User: The target is the Schizosaccharomyces pombe mitochondrial NADH-ubiquinone oxidoreductase 24 kDa subunit homolog C11E3.12: MKPIRFFKPENLQLAKAILARYPLRFQSAALVPLLDLAQRQHGTWIPPTAMYEIASLAGVSIDYVHSLILAYPNDFFWRPKKPRVRICNSWMCQQAAEEQGNSNWDSQCRSVATKYGFDVENTGCLGNCFQGPAMWINDKIYGVNTKEKLVDIMEALTQKKN

The starting nanobody is: EVQLVESGGGLVQPGGSLRLSCAASGFTFSDWAMGWFRQAPGQEREFVALITYSGGNTDYEDSAKGRFTISRDNAKNTVYLQMNSLKPEDTGVYFCAASYGIYYDSRGYNWWGQGTQVTVSS

Folding the sequences together gives this model.
């Protein structure tokens, strides 16, 4: 039976270098750094194919690998991280929305972001309110002044992930 | 198609030496750990030796330590077992095997050779 291959060639070599640092009879000690390498290769989470390859390399069951991921829920994720929008509610951004004739801007942003599967919350000043209204999307700051611009950003961020 | 072909077995007197070879094909040899197992008649396959991907690390069953040396040549896709100071207890069919990770249990090995007979008797 051939093992499932997830790691790119360069990362497979790194994985083997990691394993070489641990006793031959205790290769499972390498699981945390192997999971970290897999998550970095995949982006933000660890897919089942990576779990299977790591299990085979480290000589453990797939259930053990999955249990270890669950034991570190702040560090390892077994499914895509849910995207988040933080909408600036500073008086400068509120004033900027008002000057653009959009007194329900917060509600519109929330409606659009939720439709695309983003969690939405309010936040204080982001330091970019002069370009207001400002928002933080997946930990990047944007100056977004039209619904159409917000939709364009959301489509770009979600369509690439599908 | 994966193939592992052992050679170098034979009949030898106690205290003698043999060098087993295992030629590998059909897979990226340097990505795989290699092991040698021994099976006496009526017995289970027993771990003898293993070697890691680059050859940097090896391990042996207790009775083989100091007498056997496993090595590999990744340019020739070949793993070797140098057996010195042979004893009648070493008699059996010797199998070459490949595994993706490091395994001492035969169940962790993905591919097996057909075996080569080693007989140690006076």
């Amino acid at each position: 039976m051939k093992p499932i291959r997830f790691f790119k060639p360069e990362n497979l070599q790194l994985a083997k270098a990691i394993l070489a640092r641990y006793p031959l009879r205790f290769q499972s000690a390498a699981l945390v750094p192997l999971l970290d390498l897999a998550q970095r290769q995949h982006g933000t989470w660890i897919p089942p194919t990576a779990m299977y390859e790591i299990a085979s390399l480290a000589g453990v069951s797939i259930d053990y690998v999955h249990s270890l991921i669950l034991a570190y829920p702040n560090d390892f994720f077994w499914r895509p991280k849910k995207p988040r929008v933080r909408i600036c509610n500073s008086w400068m951004c509120q004033q900027a929305a008002e000057e653009q004739g959009n007194s329900n801007w917060d509600s519109q942003c929330r409606s659009v972001a939720t439709k695309y599967g983003f969690d939405v919350e309010n936040t204080g000043c982001l330091g970019n309110c002069f370009q207001g209204p400002a928002m933080w999307i997946n930990d990047k700051i944007y100056g977004v002044n039209t619904k159409e611009k917000l939709v364009d950003i959301m489509e770009a961020l979600t369509q690439k992930k599908n | 198609e994966v193939q592992l072909v052992e050679s170098g077995g034979g009949l030898v007197q106690p205290g003698g030496s043999l060098r087993l070879s295992c030629a590998a094909s059909g897979f990226t040899f340097s990505d795989w750990a290699m092991g040698w197992f021994r099976q006496a008649p009526g017995q289970e396959r027993e771990f003898v030796a293993l070697i890691t991907y680059s050859g940097g690390n090896t391990d042996y069953e207790d009775s083989a330590k100091g007498r056997f040396t496993i090595s590999r040549d990744n340019a020739k896709n070949t793993v070797y077992l140098q057996m010195n100071s042979l004893k009648p207890e070493d008699t059996g069919v010797y199998f070459c095997a490949a595994s993706y990770g490091i395994y001492y249990d035969s169940r962790g090995y993905n591919w097996w050779g057909q075996g080569t007979q080693v007989t140690v008797s006076s």

Where do they meet?

Reply: Every structure and outcome here is predicted rather than measured. Numbering runs sequentially along each chain, without an antibody scheme. The binder's CDR3 covers the target's N-terminus and the helix end around S56 and L57. CDR1 meets target P3, R5 and K16, while CDR2 touches K16 and shares the target's L24 and R25 loop with CDR3.

User: What does D31E do in the binder's CDR1?

Reply: It is expected to reduce affinity sharply. D31 forms salt bridges with target R5 and K16, plus a backbone hydrogen bond to K16. Glutamate keeps the charge, yet the binder can no longer be placed reliably. The extra length may fit poorly.

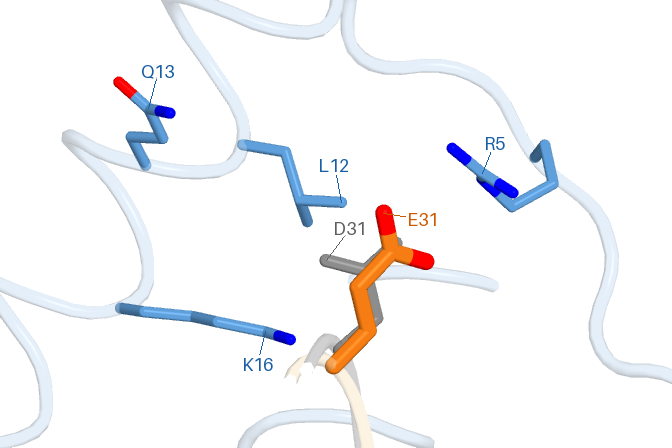
D31E beside target R5 and K16, with the old side chain gray, the new one orange and target residues blue. Throughout, dashed lines are the polar contacts of just the one model drawn; the text goes by what most predictions agree on, which may be fewer bonds.

User: And Y103A, in CDR3?

Reply: Predicted affinity is essentially unchanged. Y103 hydrogen-bonds to the backbone of target S56 and rests against G59, whereas alanine makes no lasting contact. Elsewhere, the binder's D31 salt bridges disappear and contacts around target L24 and R25 rearrange, so gains may offset losses. The start remains the running best.

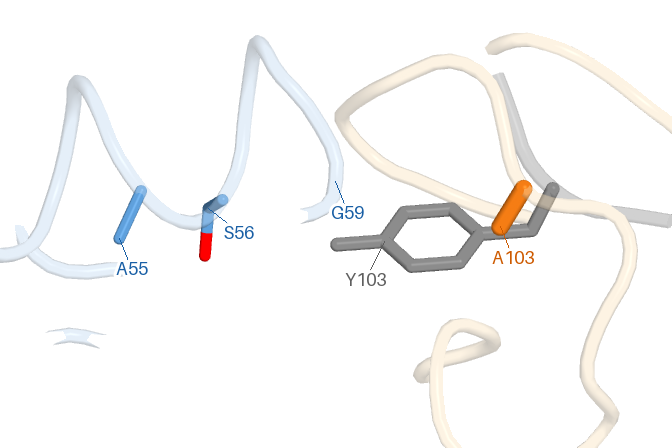
Y103A near target A55, S56 and G59.

User: What about Y103M?

Reply: The modelled interaction gets weaker. Methionine loses the hydrogen bond to target S56 and only grazes G59, while binder D31 loses its salt bridge to R5. These contacts don't explain why it fares worse than alanine.

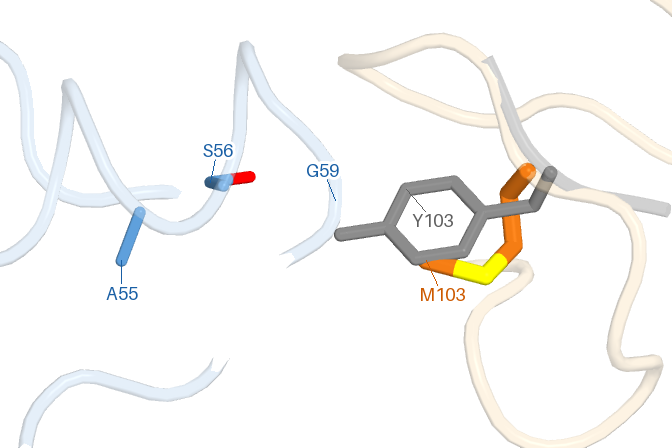
Y103M with target A55, S56 and G59.

User: And Y103W?

Reply: The modelled interface improves greatly, making this the running best. Tryptophan keeps the hydrogen bond to target S56 and lies across S56, G59 and V60. Its broad ring probably covers this helix end more fully. Binder Y60 and N110 also gain backbone hydrogen bonds to target R25 and M1, respectively, although both D31 salt bridges go.

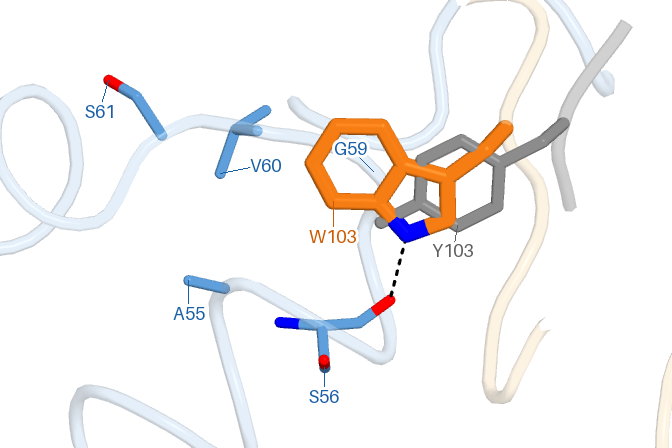
Y103W beside target S56, G59 and V60.

User: With W103 in place, how does Y100Q fare?

Reply: It is expected to hurt. In CDR3, Y100 sits against target P3, R5, E53, S56 and L57, hydrogen-bonding to R5 and E53. Glutamine reaches only P3 and S56, with a hydrogen bond to S56. A slimmer polar side chain apparently cannot replace the ring's coverage.

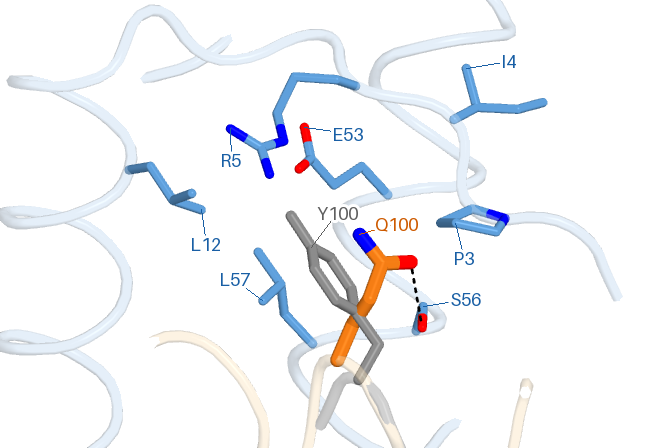
Y100Q among target P3, R5, E53, S56 and L57.

User: What about Y100W?

Reply: This change is expected to enhance affinity, and it joins W103 in the running best. Tryptophan retains packing with target P3, R5 and L57 and the hydrogen bond to E53, and now reaches L12. That added hydrophobic contact plausibly outweighs losing the R5 hydrogen bond and the S56 contact.

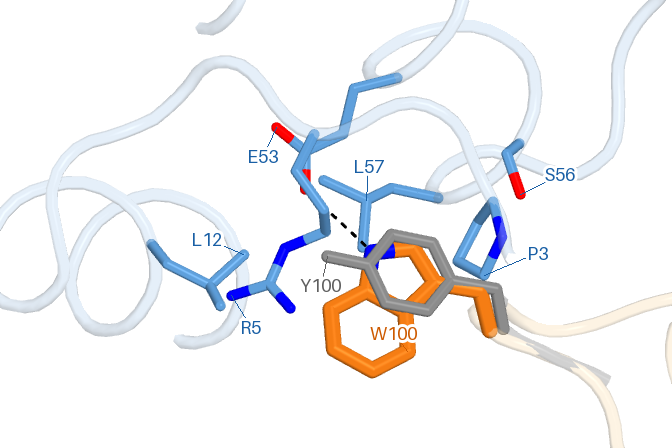
Y100W among target P3, R5, L12, E53 and L57.

User: What happens with W111F, at the end of CDR3?

Reply: The modelled interaction holds about level, so W111 stays. Tryptophan touches target M1 and K2, while phenylalanine keeps only K2, and binder T52 picks up target L24. A smaller ring seems adequate here.

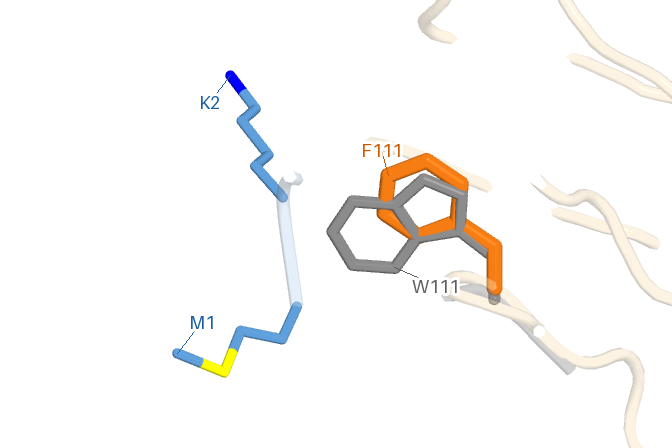
W111F next to target M1 and K2.

User: How about W32Y+N110W?

Reply: The modelled interface deteriorates. In CDR1, position 32 trades packing against target P3 for a hydrogen bond to R5. In CDR3, position 110 trades its hydrogen bonds with the backbone of target M1 for packing against M1 and P3. Binder W100 also loses P3. Either change could be responsible.

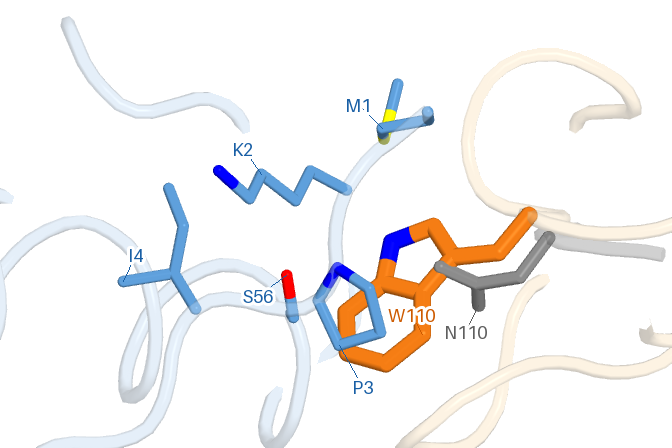
N110W near target M1, K2 and P3.

User: What does W103M do?

Reply: It is expected to hurt badly. W103 supplies a hydrogen bond and a flat surface against target S56, G59 and V60, and with methionine no dependable binding arrangement emerges. As in the earlier methionine trial, this flexible side chain seems a poor substitute for a ring.

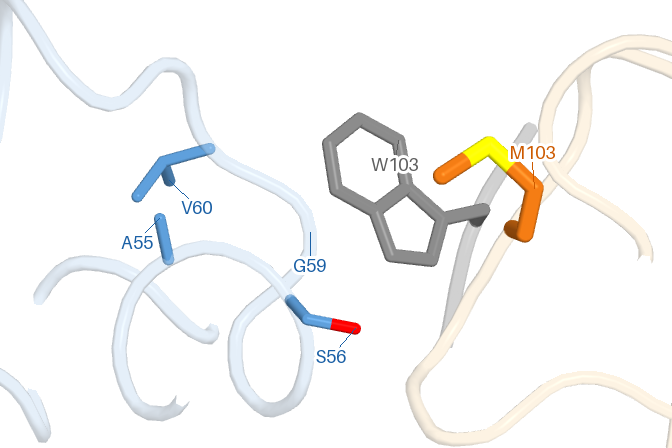
W103M beside target S56, G59 and V60.

User: And G101S, also in CDR3?

Reply: The modelled interaction gets much weaker. G101 just brushes target S56 and L57, and with serine the binder's placement becomes uncertain. There may be no room for a side chain, or the loop may need a backbone shape that favors glycine.

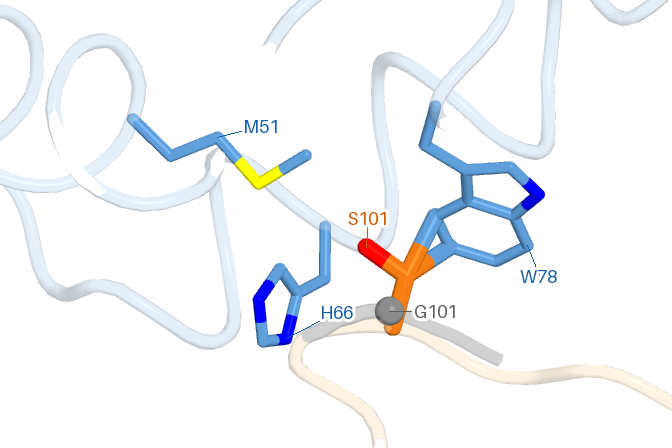
G101S, with the old binder laid onto the new pose near target M51, H66 and W78.

User: What comes of Y53W+W111Y?

Reply: Together they are expected to help, and both enter the running best. In CDR2, W53 leans on target K16 as tyrosine does, perhaps covering more of the lysine's hydrocarbon stem. Y111 keeps target M1 but gives up K2. A potentially repulsive approach between binder K65 and target R25 disappears, though that also happens with the neutral W111F. This trial cannot apportion the credit.

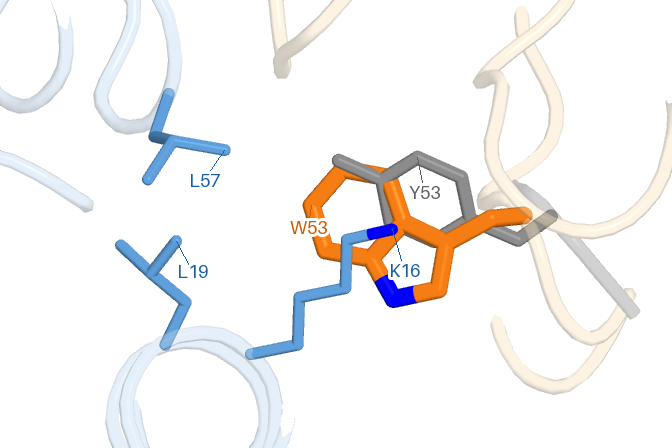
Y53W with target K16, L19 and L57.

User: How does Y104I fare on that design?

Reply: It is expected to reduce affinity. Both side chains at this CDR3 position contact target R25, and binder T52 and D59 even gain packing nearby, so the contacts don't account for the result. An aromatic ring may suit arginine's flat, charged group better than a branched chain does.

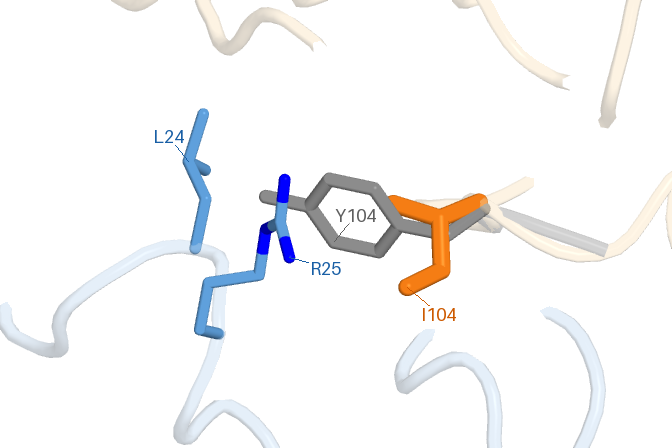
Y104I beside target L24 and R25.

User: And W53Y+W100M?

Reply: The modelled interface deteriorates severely. Y53 still meets target K16. M100 touches target P3, E53 and L57 but loses R5, L12 and the E53 hydrogen bond, while binder N110 and Y111 lose contacts with target M1. Removing the ring at 100 is a plausible cause, consistent with Y100Q, but it isn't isolated here.

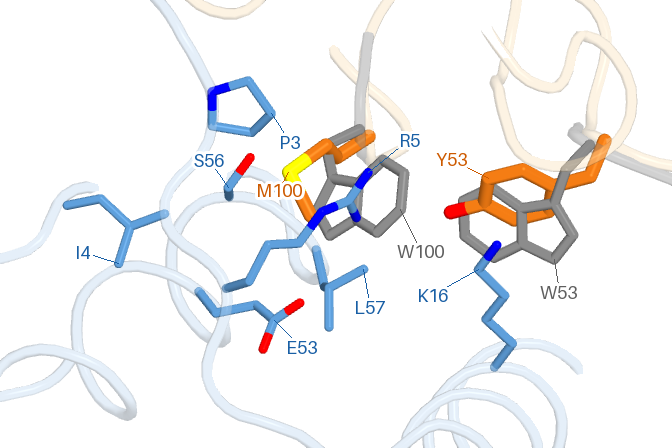
W53Y+W100M among target P3, R5, K16, E53 and L57.

User: What about W53Y+I102R?

Reply: This pair is expected to reduce affinity greatly. In the running best, W53 contacts target K16, while I102 in CDR3 nestles against target L24 and Q27 and shares a backbone hydrogen bond with L57. The variant has no trustworthy docking position. Arginine may be unwelcome beside a leucine and near target R25, though its effect can't be separated from W53Y.

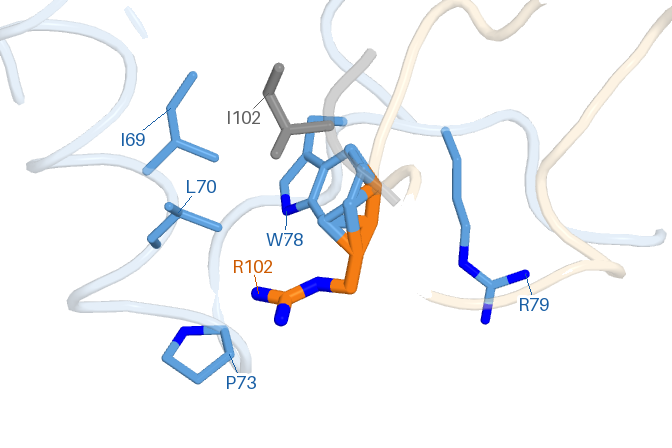
I102R, with the old binder laid onto the new pose near target I69, L70 and W78.

User: And W53Y+N57H?

Reply: The modelled interaction becomes far weaker. Beforehand, these CDR2 residues rest on target K16 and L24, respectively. Afterwards, the complex is too uncertain to read contacts from. Histidine might crowd L24, but neither change is tested alone on this design.

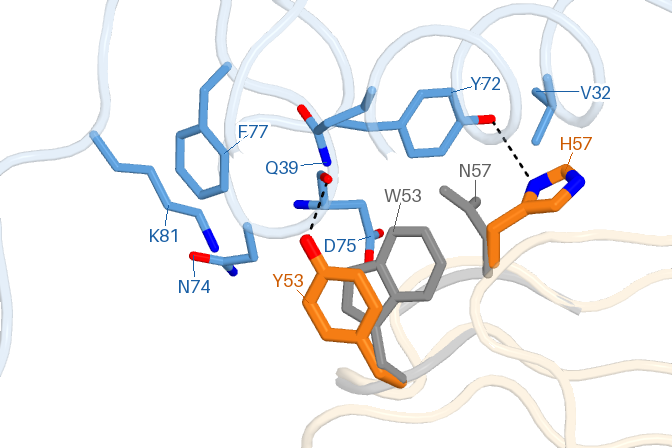
W53Y+N57H, with the old binder laid onto the new pose near target Y72, N74 and F77.

User: Which design is best overall?

Reply: The one carrying Y53W+Y100W+Y103W+W111Y, whose interface is confidently modelled and predicted to be far stronger than the starting one: EVQLVESGGGLVQPGGSLRLSCAASGFTFSDWAMGWFRQAPGQEREFVALITWSGGNTDYEDSAKGRFTISRDNAKNTVYLQMNSLKPEDTGVYFCAASWGIWYDSRGYNYWGQGTQVTVSS

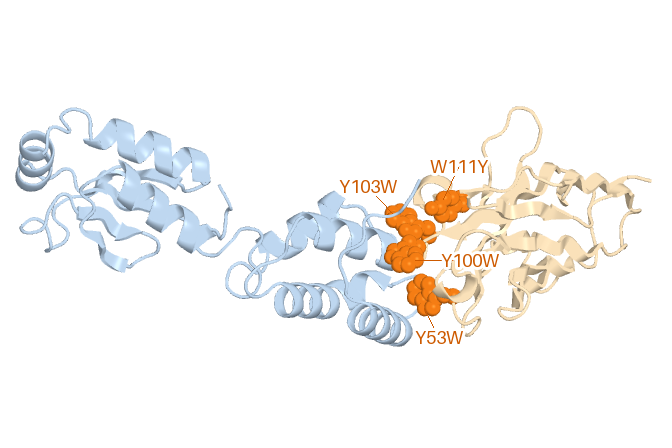
The final complex, with the target pale blue, the binder pale orange and side chains that differ from the start as orange spheres.

User: What does this target want from a binder?

Reply: The predictions favor large aromatic side chains that can also donate a hydrogen bond. The clearest cases are binder W100, spanning target P3, R5, L12 and L57 while bonding to E53, and W103, covering target S56, G59 and V60. They also favor tyrosine over isoleucine at 104, against target R25, and W53 with Y111 as a pair.

Around those rings, they favor keeping the binder's short D31 and its glycine at 101. Keeping W32, N57, I102 and N110 looks prudent too, though that evidence comes from paired changes. They argue against methionine at 103, glutamine and probably methionine at 100, and possibly a positive charge at 102.